# Nanobody swaps against a metal-binding protein from Bacillota

The target is a metal-binding protein from Bacillota: MWHYKRKNTGERKMDFIEEAKKLGFSDAAVMKTDKLVFVPEYRVFCEENACGNYDKNPACPPESGTVEEMKERALGYENTLVLQTTQDRLMDYRKAKLAHNKLTEQFAEKMKECGKTDLLIMSAGPYKHNSCMSAYCVDAQKMADAVGMQCWTNDGKFRYFSQILFRE

The starting nanobody, numbered sequentially along the chain, is: EVQLVESGGGLVQAGGSLRLFCAASGFTVSNSSMAWLRQAPGKRREWVALITSGGTTRYAKSVKDRFTISRDNAKNTVSLQMNSLKPEDTAIYFCAKLDREFQFQGISWGQGTQVTVSS

A model of the two together, with the target as the first chain:
């Protein structure tokens, strides 16, 4: 388990995993960004434009970049904080997704307060200026497996993911 | 209320075929991205096949060219044709409706249907 702790230089330290759970995430974990799996075939979901953002939102393809360009951008950050919210039942998944992205934004601000000022956010769907995990073509199931989280389940629960990528 | 009910599982010999069905209610499958997942004993759940709202399909490498996902808009169902079955395909198979951002913000549904492939 990776966490951020105070150094002898007087810098503030934070246990990112514990603090993310206190903020409201159901789970959180840190992994190396180079362990993410990128699947170029997933770009087809953006190109089908089901969400309406393709070729209209600068954070989305094609303006955001090719799969290769976006992968290289992500790999500029050594670590990724994987953040999950879980709902027992999807009553309004749009509200749940919005709430998840607001928590992610709030936690990114806490990370900046602790000295992590250069962050890349992969949101749950497009959110403000952030590209979503789908735009990066991240395999969310393999990401979840790598950190011991559930992704796709038959337990009647809904799970949203985001990532905050950061440097050492 | 979104509901998905999987059916069509059973016991089949290696090399055989089986067709799974997913009956959907509370939404229209023709406007949705849908997937089949599976979970083998002692393994984590994995995606097997997906179909976008526009009809584009993708398959996991382990099942490509053997499995076919399709939709029946008149019946509001999704199906998975599984050919050339192997013992490694033994798993509980689940149908899922994908979020519009597809792969990881959505509903995992149903109790699943057991497929057992014997030699």
């Amino acid at each position: 388990m990776w966490h951020y702790k105070r150094k002898n230089t007087g810098e503030r330290k934070m246990d990112f995993i514990e603090e993310a759970k206190k903020l409201g995430f159901s789970d959180a974990a840190v992994m190396k960004t180079d362990k993410l799996v990128f699947v170029p075939e997933y770009r087809v979901f953006c190109e089908e434009n089901a969400c309406g953002n393709y070729d209209k939102n600068p954070a989305c393809p094609p303006e955001s970049g090719t799969v290769e360009e976006m992968k290289e951008r992500a790999l500029g950050y050594e670590n990724t904080l994987v953040l999950q919210t879980t709902q027992d039942r999807l009553m309004d998944y749009r509200k749940a997704k919005l709430a998840h992205n607001k928590l992610t934004e709030q936690f990114a601000e806490k990370m900046k307060e602790c000295g992590k000022t250069d962050l890349l956010i992969m949101s749950a769907g497009p959110y403000k200026h952030n590209s979503c995990m789908s735009a990066y073509c991240v395999d969310a199931q393999k990401m979840a497996d790598a950190v011991g989280m559930q992704c796709w389940t038959n337990d009647g629960k809904f799970r949203y993911f985001s990532q905050i990528l950061f440097r050492e | 209320e979104v509901q998905l009910v999987e059916s069509g599982g059973g016991l089949v010999q290696a090399g055989g075929s089986l067709r799974l069905f997913c009956a959907a209610s509370g939404f229209t499958v023709s406007n949705s991205s849908m997937a089949w997942l599976r979970q083998a004993p002692g393994k984590r759940r994995e995606w097997v096949a997906l179909i976008t709202s526009g009809g584009t399909t993708r398959y996991a490498k382990s099942v490509k060219d053997r499995f076919t996902i399709s939709r029946d808009n008149a019946k509001n169902t999704v199906s998975l044709q599984m050919n050339s079955l192997k013992p490694e395909d033994t798993a509980i198979y689940f149908c899922a409706k994908l979020d519009r951002e597809f792969q990881f913000q959505g509903i995992s549904w149903g109790q699943g249907t057991q497929v057992t492939v014997s030699s």

All structures and effects on binding here are a model's predictions, presumably sensible but never measured.

## CDR2 and the middle of CDR3

The first step, T52D in CDR2 with F102Y in CDR3, is a large predicted loss. In the starting binder, T52 lies against the target's helical F45 and E48, and F102 meets target Y42, F45 and S134. The variant cannot be placed reliably, so its contacts are unknown. An aspartate beside E48 could be repelled, though either swap may be responsible. Neither is kept.

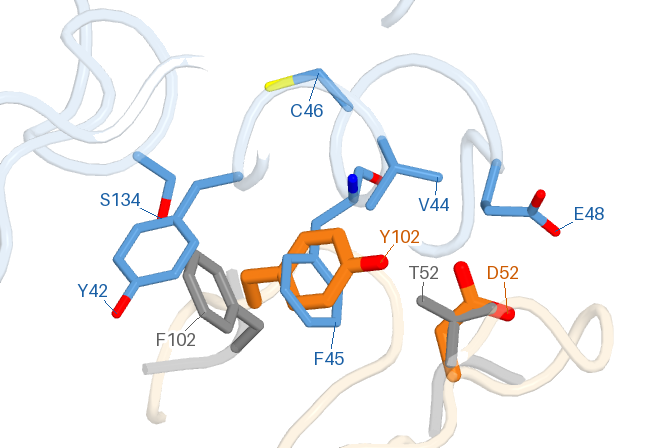
F102Y and T52D laid onto the earlier pose near target Y42, F45, E48 and S134, with old side chains gray, new ones orange and target residues blue. Here and below, any dashes link polar atoms that lie close in one sampled model; a bond that most other predictions lack is treated as absent in the text.

With F104I and Q105N in CDR3, the nanobody is expected to be a weaker binder, and both are dropped. F104 only grazes the target, while Q105 rests on target A124 and Y160 and hydrogen-bonds to the backbone of F161. The new pose is uncertain, but the shorter asparagine may fall short of that backbone.

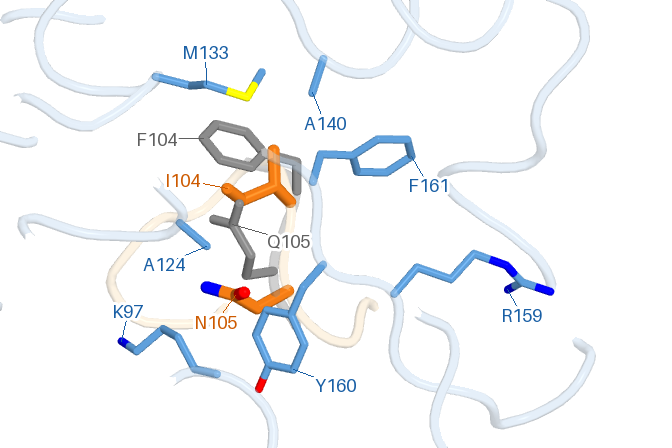
F104I and Q105N, with target A124, A140, Y160 and F161.

Pairing T52K in CDR2 with S108Q in CDR3 is predicted to weaken binding greatly, so the starting design stays. S108 only brushes target T153 and N154, and again no dependable pose emerges. Lysine could in principle pair with target E48, so if position 52 is the cause, size or shape may matter more than charge.

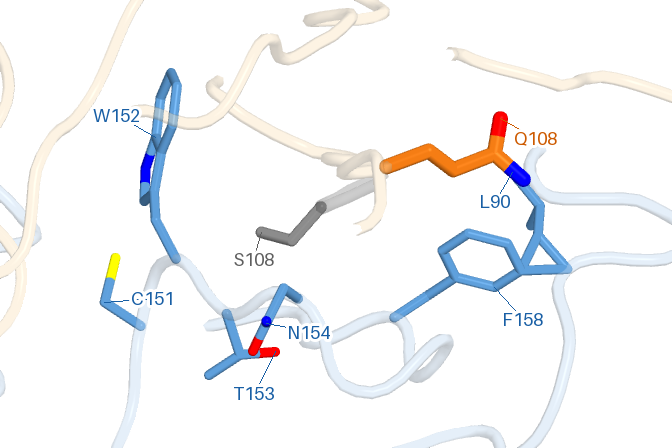
S108Q laid onto the earlier pose, near target W152, T153 and N154.

R58S in CDR2 with E101Y in CDR3 underperforms badly in silico and is discarded. R58 lies along target E41 and V44. E101 forms a salt bridge with target K97, contacts G125 and P126, and bonds through its backbone to S134. The variant has no trustworthy pose, but serine lacks arginine's reach and tyrosine cannot make a salt bridge, so both could contribute.

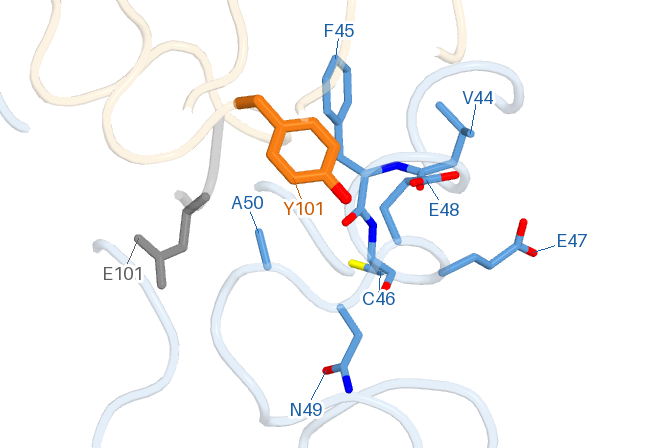
E101Y laid onto the earlier pose, with target residues V44 through A50.

T56I in CDR2 and Q105V in CDR3 leave predicted binding about unchanged. I56 keeps threonine's contact with target V44 but has no hydroxyl to bond to E48. V105 loses the bond to the target's F161 backbone and only skims that strand. Meanwhile, binder F104 gains contact with target Y42 and a backbone hydrogen bond to W152, which may offset the losses. The starting nanobody remains the best design so far.

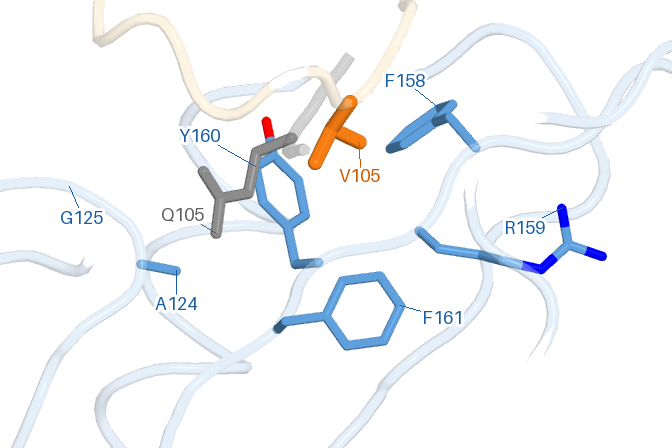
Q105V beside target A124, G125 and F158 through F161.

## CDR3 between target Y42 and K97

E101D and Q103P, both in CDR3, give a predicted gain and are carried forward. The shorter D101 keeps the salt bridge with target K97 but leaves G125, P126 and S134. Q103 touched target Y42 and bonded to the V138 backbone, whereas P103 sits against F45. The pose shifts, bringing binder F104 to target Y42 and W152 and taking binder F102 off target F45. Proline may favor a useful loop shape while giving that ring a nonpolar partner, although the swaps cannot be judged separately.

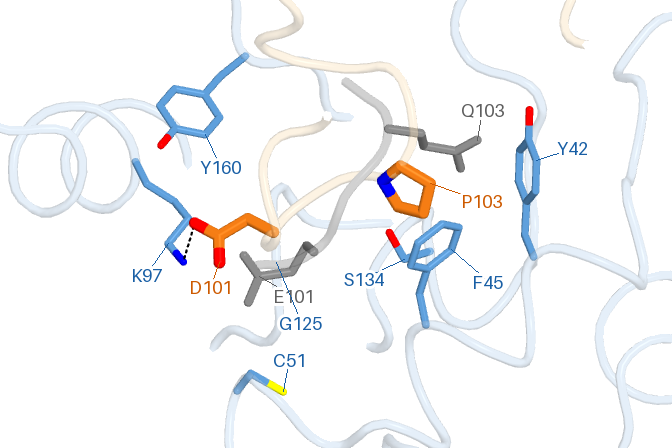
Q103P and E101D, with target Y42, F45, K97 and S134.

P103D and F104H in the same loop make the nanobody far less likely to bind, by the model. D103 trades proline's contact with target F45 for a salt bridge with K97. H104 loses phenylalanine's close fit against target Y42 and W152, along with the backbone bond to W152. A new charge pair apparently does not repay the lost nonpolar contact, and the best design so far stands.

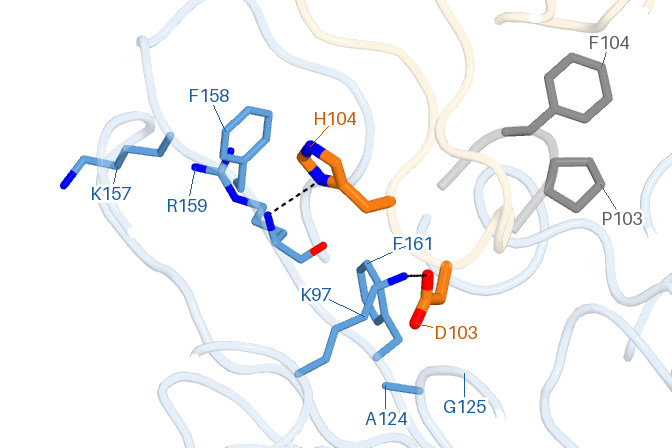
F104H and P103D, with the old binder laid onto the new pose near target K97, F158 and R159.

The next CDR3 pair, F102N and F104V, outperforms the best design so far in silico and is kept. N102 stays against target A124 and G125, giving up M133 but hydrogen-bonding to S134. V104 retains target Y42 and moves from W152 to M133 and S134, with a backbone bond to the latter. Valine thus covers the methionine that position 102 vacates, so the swaps may complement each other. Binder D99 also gains a salt bridge with target K97.

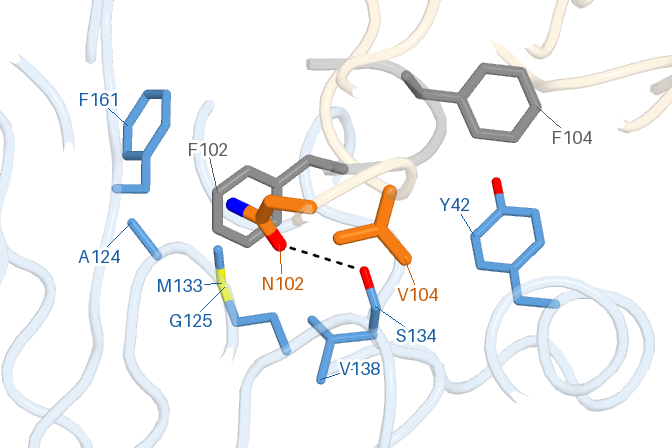
F102N and F104V among target Y42, A124, G125, M133 and S134.

## Around target W152 and the F158–F161 strand

S53T in CDR2 with G106A in CDR3 is predicted to strengthen binding, and both swaps stay. S53 hardly reaches target E48, while T53 hydrogen-bonds to it. G106 has no consistent partner, while A106 rests against target W152. Each swap adds just a methyl group, which plausibly orients the hydroxyl at 53 and gives the tryptophan ring some nonpolar surface at 106. Either could account for the gain.

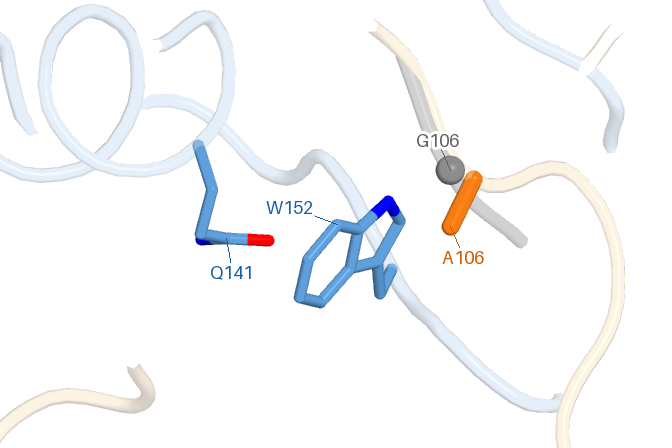
G106A with target Q141 and W152.

A large predicted loss follows from D101E and Q105P in CDR3, and neither is kept. E101 retains the salt bridge with target K97, adds one with R94 and touches C51. P105 nestles among target A140, C151, W152 and F161, but loses glutamine's hydrogen bond, which by now goes to the R159 backbone. The added contacts do not explain the result, though proline may constrain the loop unfavorably, since binder V104 comes off target M133.

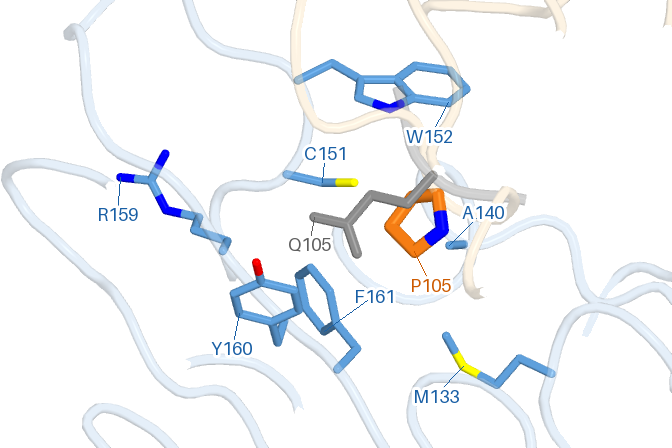
Q105P among target A140, C151, W152, R159 and F161.

Carrying D99W and Q105L in CDR3, the design is expected to be a much weaker binder and is set aside. D99 hydrogen-bonds to target Y160, whereas W99 lies against Y93, F158 and Y160. L105 exchanges the bond to the target's R159 backbone for contact with A140 and F161. The pose shifts, and the binder's framework R44 loses its salt bridge with target D145. Hydrophobic bulk seems a poor substitute for these polar links.

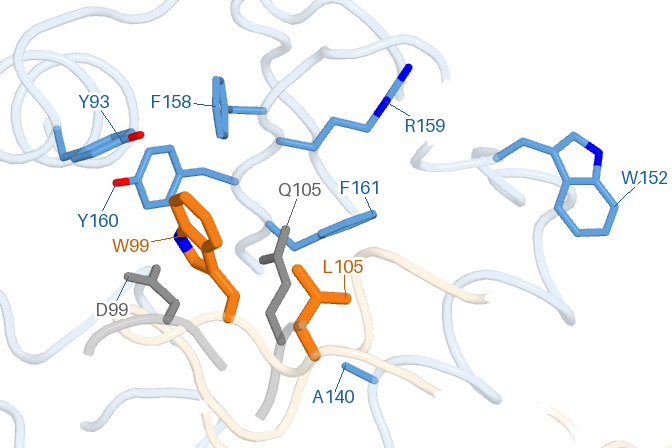
Q105L and D99W, with target Y93, A140, F158, Y160 and F161.

## The target's E41–E48 helix and A124–G125 loop

T52M in CDR2 and D101F in CDR3 are predicted to weaken binding sharply, so both are dropped. M52 covers target V44, F45 and E48 just as threonine does, but loses the hydrogen bond to E48. F101 cannot keep the salt bridge and only grazes target R94 and K97. Each swap removes the polar partner of a charged target residue, which probably contributes.

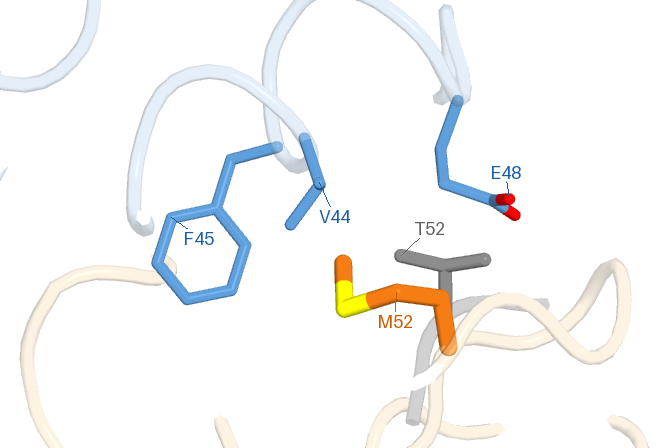
T52M against target V44, F45 and E48.

T56K in CDR2 and N102F in CDR3 make the nanobody more likely to bind, by the model, and it becomes the best design so far. K56 touches target V44 as threonine did, with no new salt bridge. The restored F102 keeps target A124 and G125 and extends to M133 and Y160, both good partners for an aromatic ring. That may outweigh the loss of binder D101's salt bridge with target K97, although lysine's share is unknown.

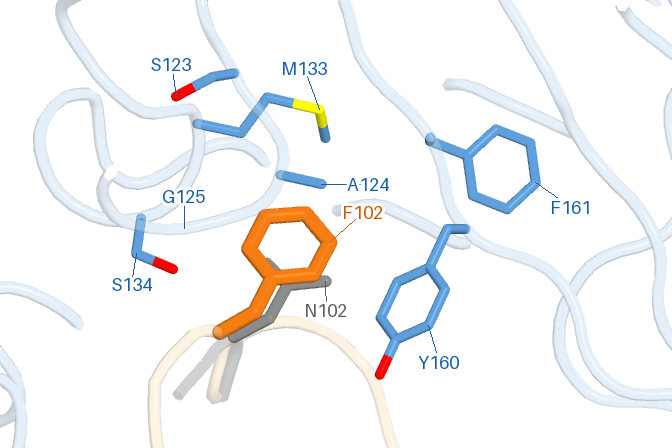
N102F with target A124, G125, M133 and Y160.

Combining R58H in CDR2 with F102G in CDR3 gives a large predicted loss, and the pair is discarded. H58 still meets target E41 and V44. G102 abandons target A124, G125, M133 and Y160 and merely brushes F45 and S134. Removing the ring is a natural suspect, but the binder's framework W47 also slips off target V39 and E41.

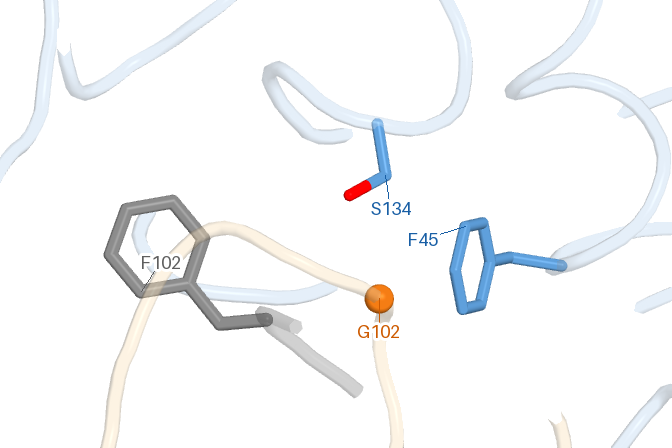
F102G, with the old binder laid onto the new pose beside target F45 and S134.

At the same positions, R58Y with F102Y underperforms by a wide margin in silico and is not kept. Y58 retains target V44 but loses E41. Y102 preserves phenylalanine's contacts and adds a hydrogen bond to the target's F161 backbone, so its own contacts do not explain the loss. Binder W47 again leaves target V39 and E41. This step and the previous one both remove arginine from beside the acidic E41, which may be a shared cause.

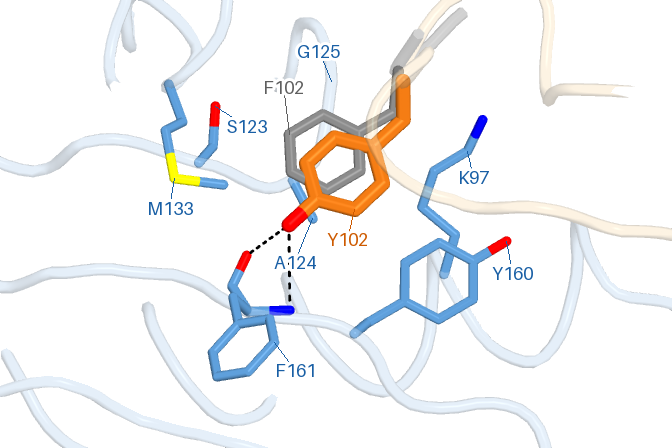
F102Y with target A124, M133, Y160 and F161.

G54L in CDR2 with L98T in CDR3 is expected to give a far weaker binder, and both are dropped. L54 keeps glycine's backbone bond to target E48 and also leans against that residue. T98 loses leucine's contact with target F45 and finds no lasting replacement, while binder W47 loses its hold on target V39, E41 and Y42. Uncovering F45 is a plausible cost, though replacing glycine could also strain the CDR2 turn.

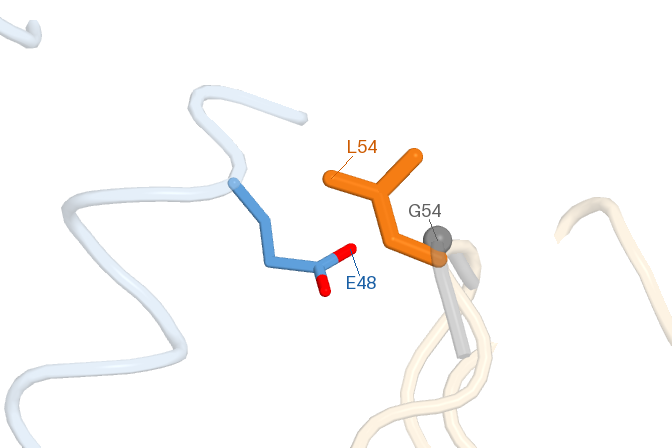
G54L beside target E48.

## The whole interface

The best design overall carries S53T, T56K, E101D, Q103P, F104V and G106A. It is a large predicted gain over the start, with a confidently modelled interface.

Its sequence is: EVQLVESGGGLVQAGGSLRLFCAASGFTVSNSSMAWLRQAPGKRREWVALITTGGKTRYAKSVKDRFTISRDNAKNTVSLQMNSLKPEDTAIYFCAKLDRDFPVQAISWGQGTQVTVSS

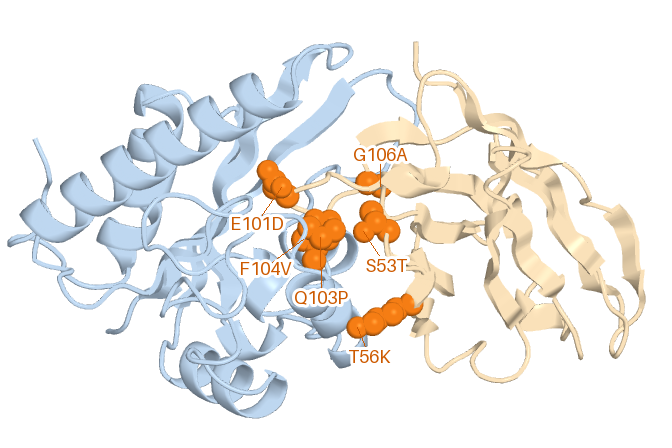
The final complex, with the target pale blue, the binder pale orange and side chains that differ from the start as orange spheres.

Every swap came paired with another, so preferences at single positions are inferences. Along the target's E41–E48 helix, the predictions favor nonpolar cover for Y42 and F45, supplied by binder L50, L98, P103 and V104. They also favor hydrogen bonds to target E48 from the small T52 side chain and the G54 backbone, and the long, positive R58 beside target E41. Every variant replacing T52 or R58 is a large predicted loss, whereas binder position 56 accepts threonine, isoleucine or lysine against target V44.

In CDR3, the predictions favor an acidic D99 near target K97 and Y160, a short aspartate at 101, and a small A106 against target W152. With valine at 104, phenylalanine at 102 suits the target's A124, G125, M133 and Y160. Binder Q105 offers an amide to the target's strand backbone, though valine is tolerated there in the starting design. The framework, never varied, sets L37, R45 and W109 around target W152, W47 against target Y42, and R44 opposite target D145.

The predictions disfavor trading the binder's polar links for hydrophobic bulk, putting polar side chains at 98, 103 or 104, and adding local contacts at the expense of the framework's grip.